# An antibody Fv on the helix-and-loop face of NrdH-redoxin

The binder covers a surface where helix meets loop: exposed aromatic rings, a glycine-containing loop and several charged side chains lie close together. The target is NrdH-redoxin from Gammaproteobacteria, a small protein that supplies electrons to ribonucleotide reductase. The binder is an antibody Fv, with one heavy-chain and one light-chain variable domain. All structures and binding outcomes here are computed, not measured in an experiment.

Target sequence: MKKIIVLIAALAIYQQWDRIKAFVAPEPPVVASSGEVILYSTAWCGYCTKARNFMNEKGIAFREEDIEKSASARQAYEALGGRGVPLLNVKGTVISGYNPQAIAKAAR

Starting binder, heavy chain then light chain: VH: EVQLQQSGAELVKPGASVKLSCKASGYTFTDFEMHWVKQRPGRGLEWIGRIDTDDGDTKYNLKFKSKATLTVDKPSSTAYMQLSSLTSEDSAVYYCARDADGGFYYFAYWGQGTTLTVSS VL: QAVVTQESALTTSPGETVTLTCRSSTGEGAGLRFTNWVQEKPRHLFTGLIGGTSNRVPGVPARFSGSLIGNKAALTITGAQTEDEAIYFCALPYKTDWVFGGGTKLTVL

Modelled complex:
Amino acid sequence: MKKIIVLIAALAIYQQWDRIKAFVAPEPPVVASSGEVILYSTAWCGYCTKARNFMNEKGIAFREEDIEKSASARQAYEALGGRGVPLLNVKGTVISGYNPQAIAKAAR
Amino acid sequence: EVQLQQSGAELVKPGASVKLSCKASGYTFTDFEMHWVKQRPGRGLEWIGRIDTDDGDTKYNLKFKSKATLTVDKPSSTAYMQLSSLTSEDSAVYYCARDADGGFYYFAYWGQGTTLTVSS
Amino acid sequence: QAVVTQESALTTSPGETVTLTCRSSTGEGAGLRFTNWVQEKPRHLFTGLIGGTSNRVPGVPARFSGSLIGNKAALTITGAQTEDEAIYFCALPYKTDWVFGGGTKLTVL
Repeated sequence: MKKIIVLIAALAIYQQWDRIKAFVAPEPPVVASSGEVILYSTAWCGYCTKARNFMNEKGIAFREEDIEKSASARQAYEALGGRGVPLLNVKGTVISGYNPQAIAKAAR
Repeated sequence: EVQLQQSGAELVKPGASVKLSCKASGYTFTDFEMHWVKQRPGRGLEWIGRIDTDDGDTKYNLKFKSKATLTVDKPSSTAYMQLSSLTSEDSAVYYCARDADGGFYYFAYWGQGTTLTVSS
Repeated sequence: QAVVTQESALTTSPGETVTLTCRSSTGEGAGLRFTNWVQEKPRHLFTGLIGGTSNRVPGVPARFSGSLIGNKAALTITGAQTEDEAIYFCALPYKTDWVFGGGTKLTVL
């Protein structure tokens, strides 16, 4: 009986190994450094297009992450408290929605 | 007061074109997108597309891409939808709707609707 | 190809709490966080109620609230009133488009 219980426990641990690894060492969220600008967007988001165009016009370098296509981008978006699109992390300042004045201020 | 005043009812023949208007007031027209929606009895609402009122950029539901053309006139704060090659399937009430708050509310404020009847 | 499904009709009484639901045929929950709710009253009177799943449009009465319940977006009316008798549509983003549900006719008796 003890040998069968040990085998069943080992099989259960083996079958759950990916979950155990994720619990013990979860993937770090994707976050911007203090010098980065990140636009979190979706394909249907018209204000994401406005934000992109504004930053291009002002010469603000940025990286764009589609939260519907990238699981790591979605995790980072949720970790920042995202509730709509666009969400921007402008050098550590989180900006919800299209706010060109706030973007320009934070990018200085 | 946000107001979206749509043009009056249209009775047109099959094969014709029509241009529907949506005049905006009570806000800065170029600050917000304009969406267009079709309503037929028993068929609910269909999203036609949207236009960026500042630069004229459009996105269309593929179903309507060869049917509808969205434009704006900034000086008059008016959005337009032209419908071409009309058939009885185009008989419906058409709405313009404005978003709000830069990405939360996409259908916050609505026009009163324009009834289009396509009849031979 | 997304189809957005709502109850076709619901009946409630003044003072009751009623919940309307909205789901996508794809079963994916991604677009549900962006759900918009719209009310249609007679003579084509459309009013936005909720955007971003849970955010009331300014001026919308507090008895209207939005949430996620499992794989569905939900509109809850806490303490329904007779003027809440209307058709309620949800809208979900799908790829580059918005897709409306078929609408729920709410009767308040």

Numbering runs sequentially along each chain as shown, not by an antibody scheme.

In the starting model, heavy-chain Asp52 forms a salt bridge with target Lys50, and heavy-chain Asp99 hydrogen-bonds to target Tyr47. Light-chain Phe34, Pro93 and Trp98 gather around target Trp44, while light-chain Arg33 pairs with target Glu78. This is the first baseline; each candidate is compared with the baseline of its moment.

## 1. Heavy-chain G103A + light-chain N55L + light-chain P93S

Heavy-chain Gly103, in CDR-H3, lies lightly against target Tyr47, Gly84 and Val85. Light-chain Asn55, in CDR-L2, hydrogen-bonds to target Arg83, and light-chain Pro93, in CDR-L3, rests on target Trp44.

Scored against the baseline, this candidate is predicted to bind worse. The baseline stays. The new contacts are not resolved with confidence; one plausible factor is that leucine's side chain cannot replace asparagine's polar group near Arg83.

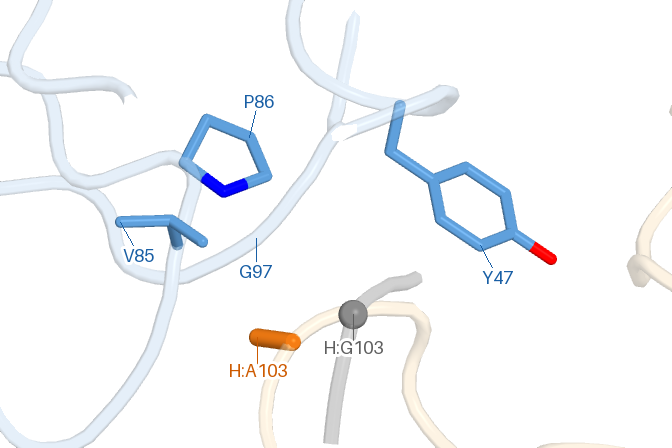
Heavy-chain G103A, with the old side chain gray, the new one orange and target Tyr47, Val85, Pro86 and Gly97 blue. Only one of the repeated predictions is pictured each time, with dashes for its possible hydrogen bonds; the text counts only contacts that most of the models share.

## 2. Light-chain N55V + light-chain P93D

The same two light-chain positions change again: Asn55, bonded to target Arg83, and Pro93, in contact with target Trp44.

Binding to the target is predicted to be impaired, so the baseline is retained. The model gives no dependable new contacts. Valine, like leucine, lacks a polar side chain for Arg83, which may contribute, but the two replacements cannot be separated.

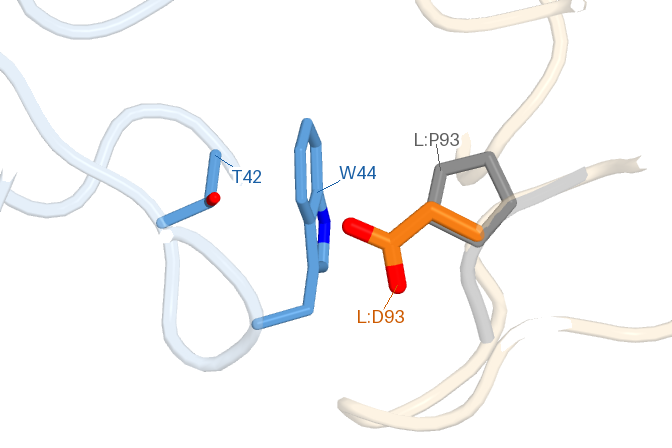
Light-chain P93D laid onto the earlier design's pose, with target Thr42 and Trp44.

## 3. Light-chain F34I + light-chain G52T

Light-chain Phe34, in CDR-L1, spreads across target Thr42, Trp44, Ile67, Gly84 and Val85. Light-chain Gly52, in CDR-L2, has no steady target contact.

Predicted affinity stands below that of the baseline, which carries on unchanged. The replacement contacts remain uncertain. Isoleucine is greasy but not aromatic, so losing the flat ring is a possible cause; G52T may also matter.

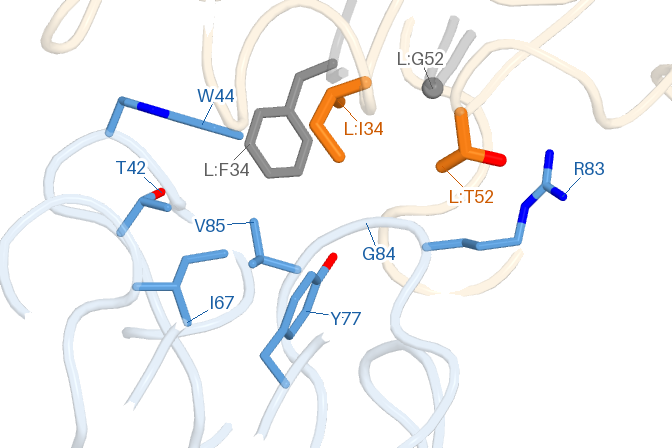
Light-chain F34I and G52T, with target Thr42, Trp44, Ile67, Tyr77, Arg83, Gly84 and Val85.

## 4. Heavy-chain F32Y

Heavy-chain Phe32, in CDR-H1, only grazes target Tyr47.

Scored against the baseline, the candidate is predicted to bind equivalently, and it is not carried forward. Tyr32 makes the same slight contact with Tyr47. The added hydroxyl gains no listed partner, consistent with the flat result.

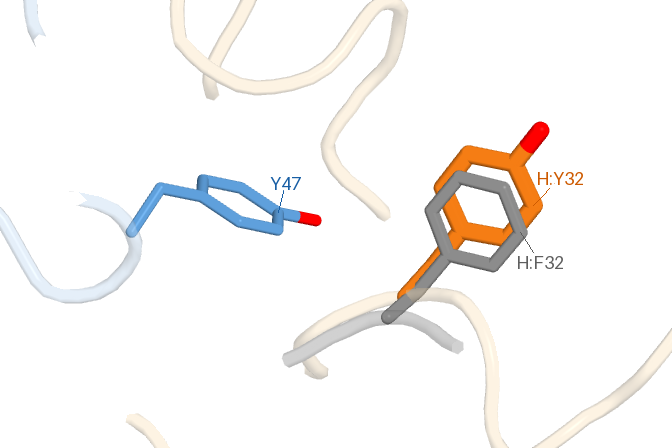
Heavy-chain F32Y beside target Tyr47.

## 5. Heavy-chain F32Y + T53P + F104I

F32Y returns with two more heavy-chain replacements. Thr53, in CDR-H2, has no steady target contact; Phe104, in CDR-H3, lies against target Arg83 and Gly84.

Binding is predicted to be preserved, and the baseline stays. Ile104 keeps only a light touch on Arg83, while light-chain Arg33 gains a packing contact with target Glu78. That gain may offset the smaller contact at 104, though the model does not prove it.

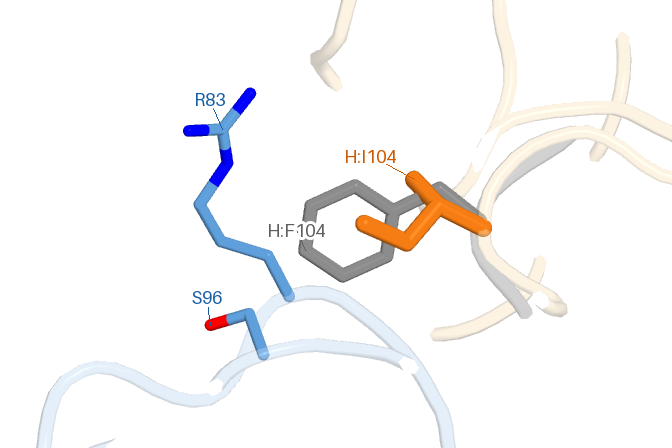
Heavy-chain F104I, with the old binder laid onto the new pose and target Arg83 and Ser96 shown.

## 6. Heavy-chain D54E + G102R

Heavy-chain Asp54, in CDR-H2, sits at the edge of target Lys50. Heavy-chain Gly102, in CDR-H3, lightly meets target Tyr47, Val85, Pro86, Gly97 and Tyr98.

Predicted affinity stands far above that of the baseline, and this candidate replaces it. Glu54 now forms a salt bridge with Lys50. Arg102 lies against Tyr47 and Tyr98, and its side chain hydrogen-bonds to the backbone of Tyr98; a backbone-to-backbone bond joins the same pair. The longer acid and the new polar side chain plausibly both help, but their shares are unknown.

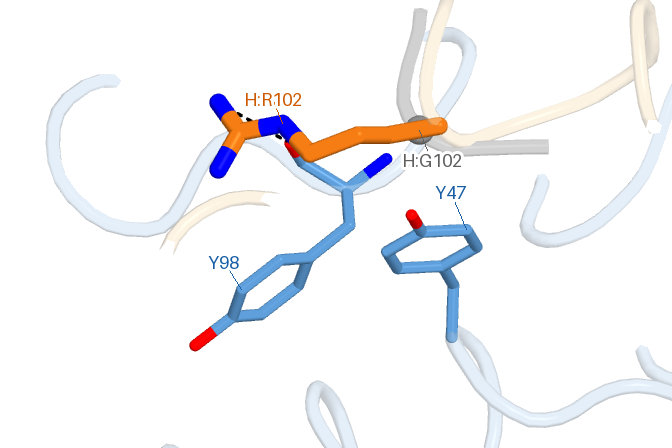
Heavy-chain G102R with target Tyr47 and Tyr98.

## 7. Heavy-chain E33L

Heavy-chain Glu33, in CDR-H1, rests on target Tyr47 and hydrogen-bonds to it through its own backbone.

Scored against the baseline, this candidate is predicted to bind better and becomes the new baseline. Leu33 keeps the backbone bond and contacts target Gly46, Tyr47 and Lys50. Nearby, heavy-chain Asp55 gains a hydrogen bond to target Asn53. A nonpolar side chain probably suits this packed spot better than a charged one.

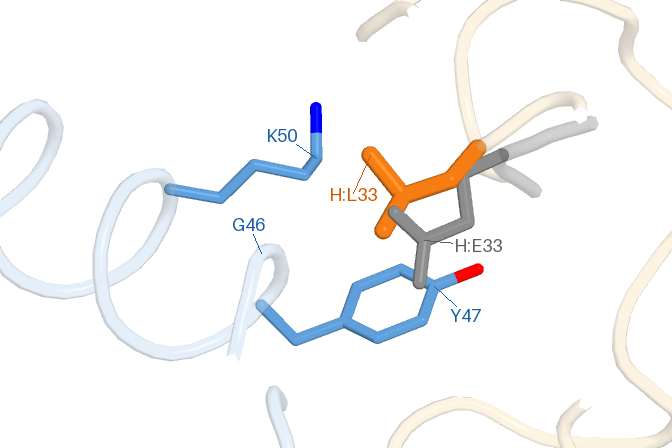
Heavy-chain E33L with target Gly46, Tyr47 and Lys50.

## 8. Heavy-chain T30A + F32Y

Two CDR-H1 residues change: heavy-chain Thr30, lightly against target Lys50, and Phe32, lightly against target Tyr47.

Binding is predicted to be preserved; the baseline is kept. Both new residues repeat the old slight contacts, although the Asp55 bond to target Asn53 disappears. Small changes at these edges seem to be tolerated.

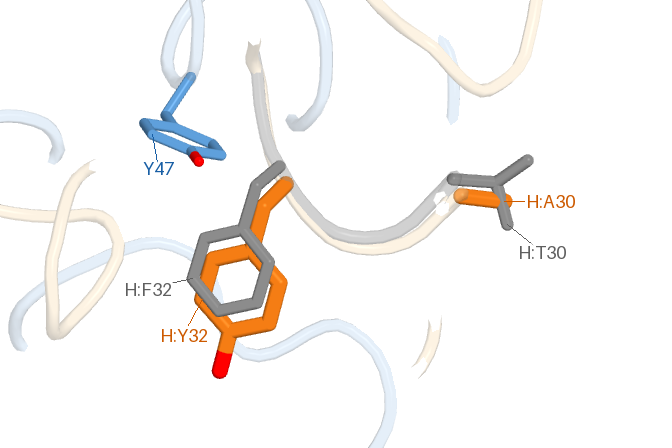
Heavy-chain T30A and F32Y with target Tyr47.

## 9. Light-chain K95I

Light-chain Lys95, in CDR-L3, skims target Ala43 and Trp44.

Predicted affinity stands level with that of the baseline, which remains in place. Ile95 shows a backbone-to-backbone hydrogen bond with Trp44. The contacts do not explain why this brings no predicted gain.

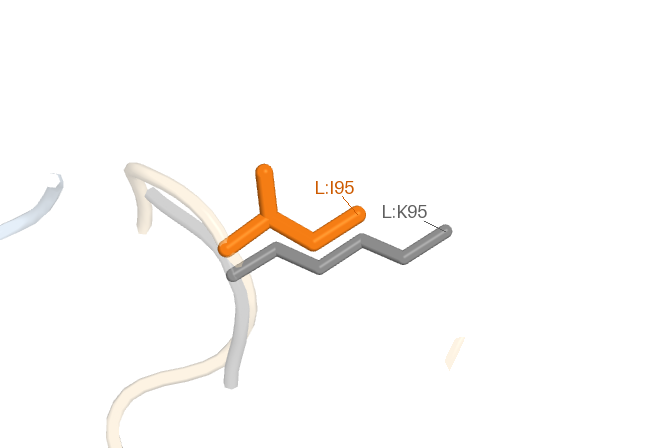
Light-chain K95I, with no target residue close enough to be drawn.

## 10. Heavy-chain D99Y + light-chain D97F

Heavy-chain Asp99, in CDR-H3, both touches and hydrogen-bonds to target Tyr47. Light-chain Asp97, in CDR-L3, makes a marginal contact with target Trp44.

Scored against the baseline, the candidate is predicted to bind worse, so the baseline stands. Tyr99 still lies against Tyr47 but loses the hydrogen bond; Phe97 adds little contact. The Asp55 bond to target Asn53 also goes. Lost polar pairing is a likely factor, though D97F may contribute.

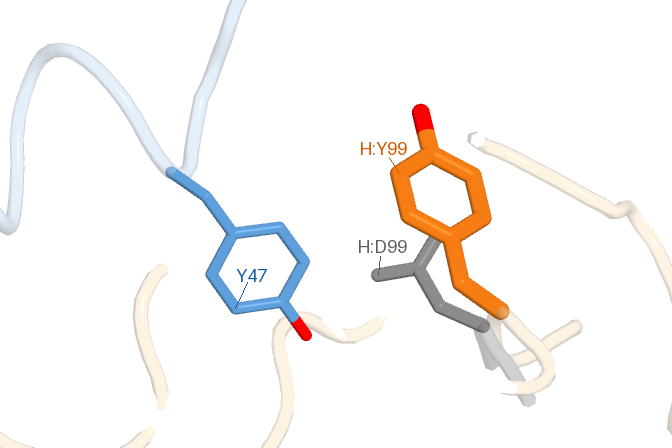
Heavy-chain D99Y with target Tyr47.

## 11. Heavy-chain F32Y + light-chain F34V + light-chain D97Y

Heavy-chain Phe32 again grazes target Tyr47. Light-chain Phe34 covers target Trp44, Ile67, Gly84 and Val85, while light-chain Asp97 lightly meets Trp44.

Binding is predicted to be impaired, and the baseline is unchanged. Val34 retains only the Trp44 contact; Tyr32 and Tyr97 merely repeat slight ones. Valine's smaller side chain probably leaves part of the surface uncovered, but D97Y is not excluded as a cause.

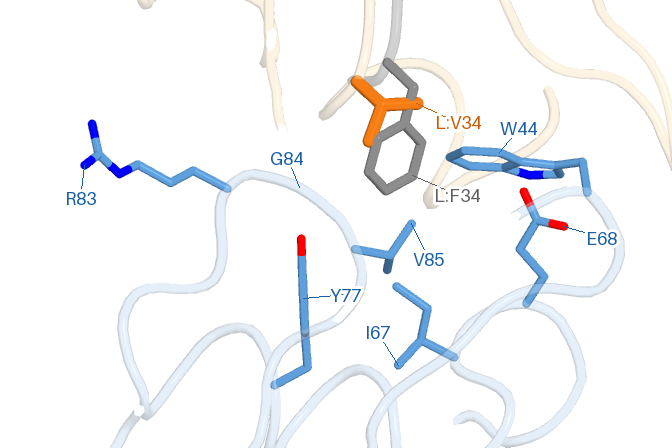
Light-chain F34V with target Trp44, Ile67, Glu68, Tyr77, Arg83, Gly84 and Val85.

## 12. Heavy-chain L33E + R50K

Heavy-chain Leu33 lies against target Gly46, Tyr47 and Lys50, with a backbone hydrogen bond to Tyr47. Heavy-chain Arg50, in CDR-H2, lightly touches target Gly46 and Thr49.

Predicted affinity stands below that of the baseline, which is kept. Glu33 preserves the backbone bond but contacts only Tyr47. Heavy-chain Lys50 hydrogen-bonds to the backbone of target Trp44, and light-chain Arg33 gains contact with target Arg74, while the Asp55–Asn53 bond is lost. Replacing a nonpolar side chain with a charged one fits the decline, without clearing R50K.

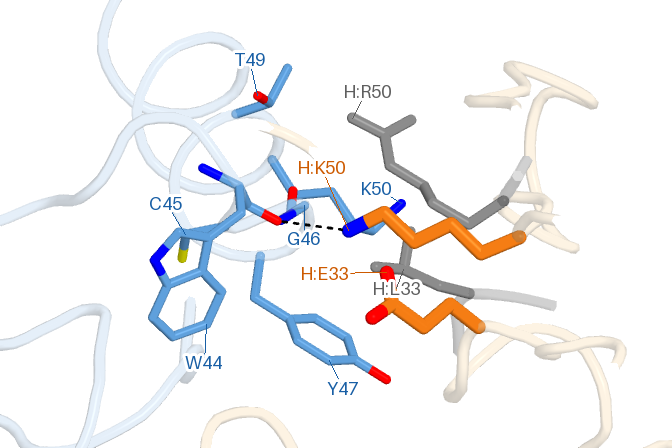
Heavy-chain L33E and R50K with target Trp44, Cys45, Gly46, Tyr47, Thr49 and Lys50.

## 13. Heavy-chain Y106F + light-chain A30L + light-chain D97E

Heavy-chain Tyr106, in CDR-H3, rests on target Trp44 and hydrogen-bonds to the backbone of target Val85. Light-chain Ala30, in CDR-L1, has no steady target contact; Asp97 lightly touches Trp44.

Scored against the baseline, this candidate is predicted to bind better and becomes the new baseline. Phe106 gives up the hydrogen bond but contacts both Trp44 and Tyr47. Leu30 reaches target Glu68 and Arg74, while Glu97 still makes only slight contact. Heavy-chain Phe104 loses Gly84, and light-chain Phe34 loses Val85. Added nonpolar contact may outweigh these losses, but no single replacement can be credited.

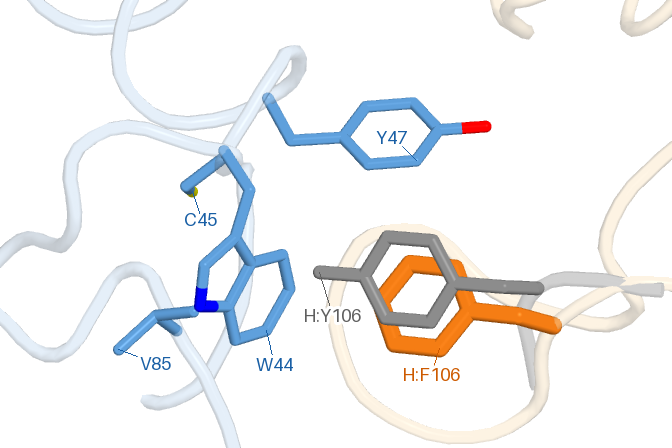
Heavy-chain Y106F with target Trp44, Cys45, Tyr47 and Val85.

## 14. Heavy-chain L33F

Heavy-chain Leu33 now contacts target Gly46 and Tyr47 and keeps its backbone bond to Tyr47.

Binding is predicted to be impaired; the baseline stays. Phe33 keeps those contacts and adds target Lys50, yet hydrogen bonds elsewhere vanish: heavy-chain Thr30 to Lys50, heavy-chain Asp55 to Asn53, and light-chain Lys95 to Trp44. The larger ring may disturb its surroundings, despite some regained contacts from both Phe104 and light-chain Phe34.

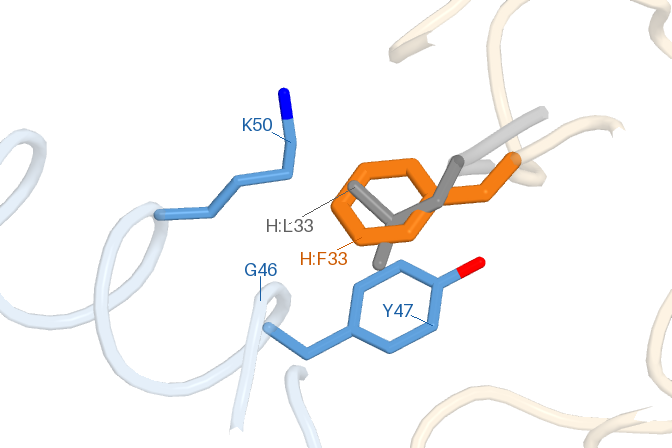
Heavy-chain L33F with target Gly46, Tyr47 and Lys50.

## 15. Heavy-chain R50K + F106L + light-chain F34Y

Heavy-chain Arg50 lightly touches target Gly46 and Thr49; heavy-chain Phe106 lies against target Trp44 and Tyr47. Light-chain Phe34 covers Trp44 and Gly84.

Predicted affinity stands below that of the baseline, which is retained. Heavy-chain Lys50 bonds to the Trp44 backbone, but Leu106 has no steady target contact and Tyr34 keeps only Trp44. Phe104 regains Gly84, while Leu30 loses Arg74. Loss of the aromatic ring at 106 is a likely contributor, not an isolated cause.

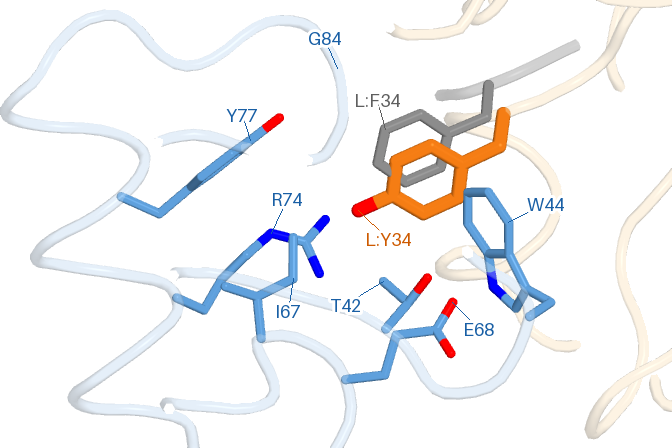
Light-chain F34Y with target Thr42, Trp44, Ile67, Glu68, Arg74, Tyr77 and Gly84.

## The design that stands

The best design is the candidate with Y106F + A30L + D97E, built on D54E + G102R and E33L. It is predicted to bind far better than the start.

Final binder, heavy chain then light chain: VH: EVQLQQSGAELVKPGASVKLSCKASGYTFTDFLMHWVKQRPGRGLEWIGRIDTEDGDTKYNLKFKSKATLTVDKPSSTAYMQLSSLTSEDSAVYYCARDADRGFYFFAYWGQGTTLTVSS VL: QAVVTQESALTTSPGETVTLTCRSSTGEGLGLRFTNWVQEKPRHLFTGLIGGTSNRVPGVPARFSGSLIGNKAALTITGAQTEDEAIYFCALPYKTEWVFGGGTKLTVL

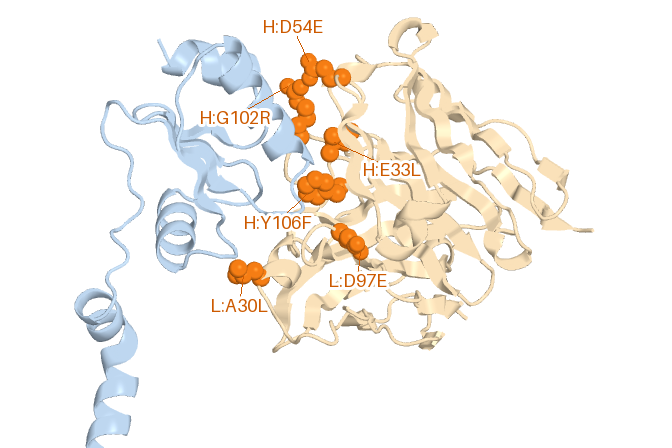
The whole final complex, with the target pale blue, the binder pale orange and side chains that differ from the start as orange spheres.

## What this target wants from a binder

The predictions favor acids facing target Lys50: heavy-chain Asp52 and Glu54 both form salt bridges there. Near target Tyr47, they favor leucine at heavy-chain 33 over glutamate or phenylalanine, although the return to glutamate came with R50K. Keeping Asp99 preserves a hydrogen bond to Tyr47; its only replacement was tested alongside another change.

Arg102 offers contacts with target Tyr47 and Tyr98 in a strongly favored pair of replacements. Around target Trp44, an aromatic residue at heavy-chain 106 and phenylalanine at light-chain 34 look preferable. Isoleucine, valine and tyrosine at light-chain 34 all appear in weaker candidates, but never alone. Leu30 is a promising light-chain contact for target Glu68 and Arg74, again without isolated proof.

Avoid casually replacing light-chain Asn55 or Pro93: both combined attempts are predicted to be worse, though the final model no longer lists the Asn55 bond. Aromatic residues at light-chain 97 also deserve caution. Heavy-chain 32 accepts phenylalanine or tyrosine with little predicted difference, so effort is better spent elsewhere.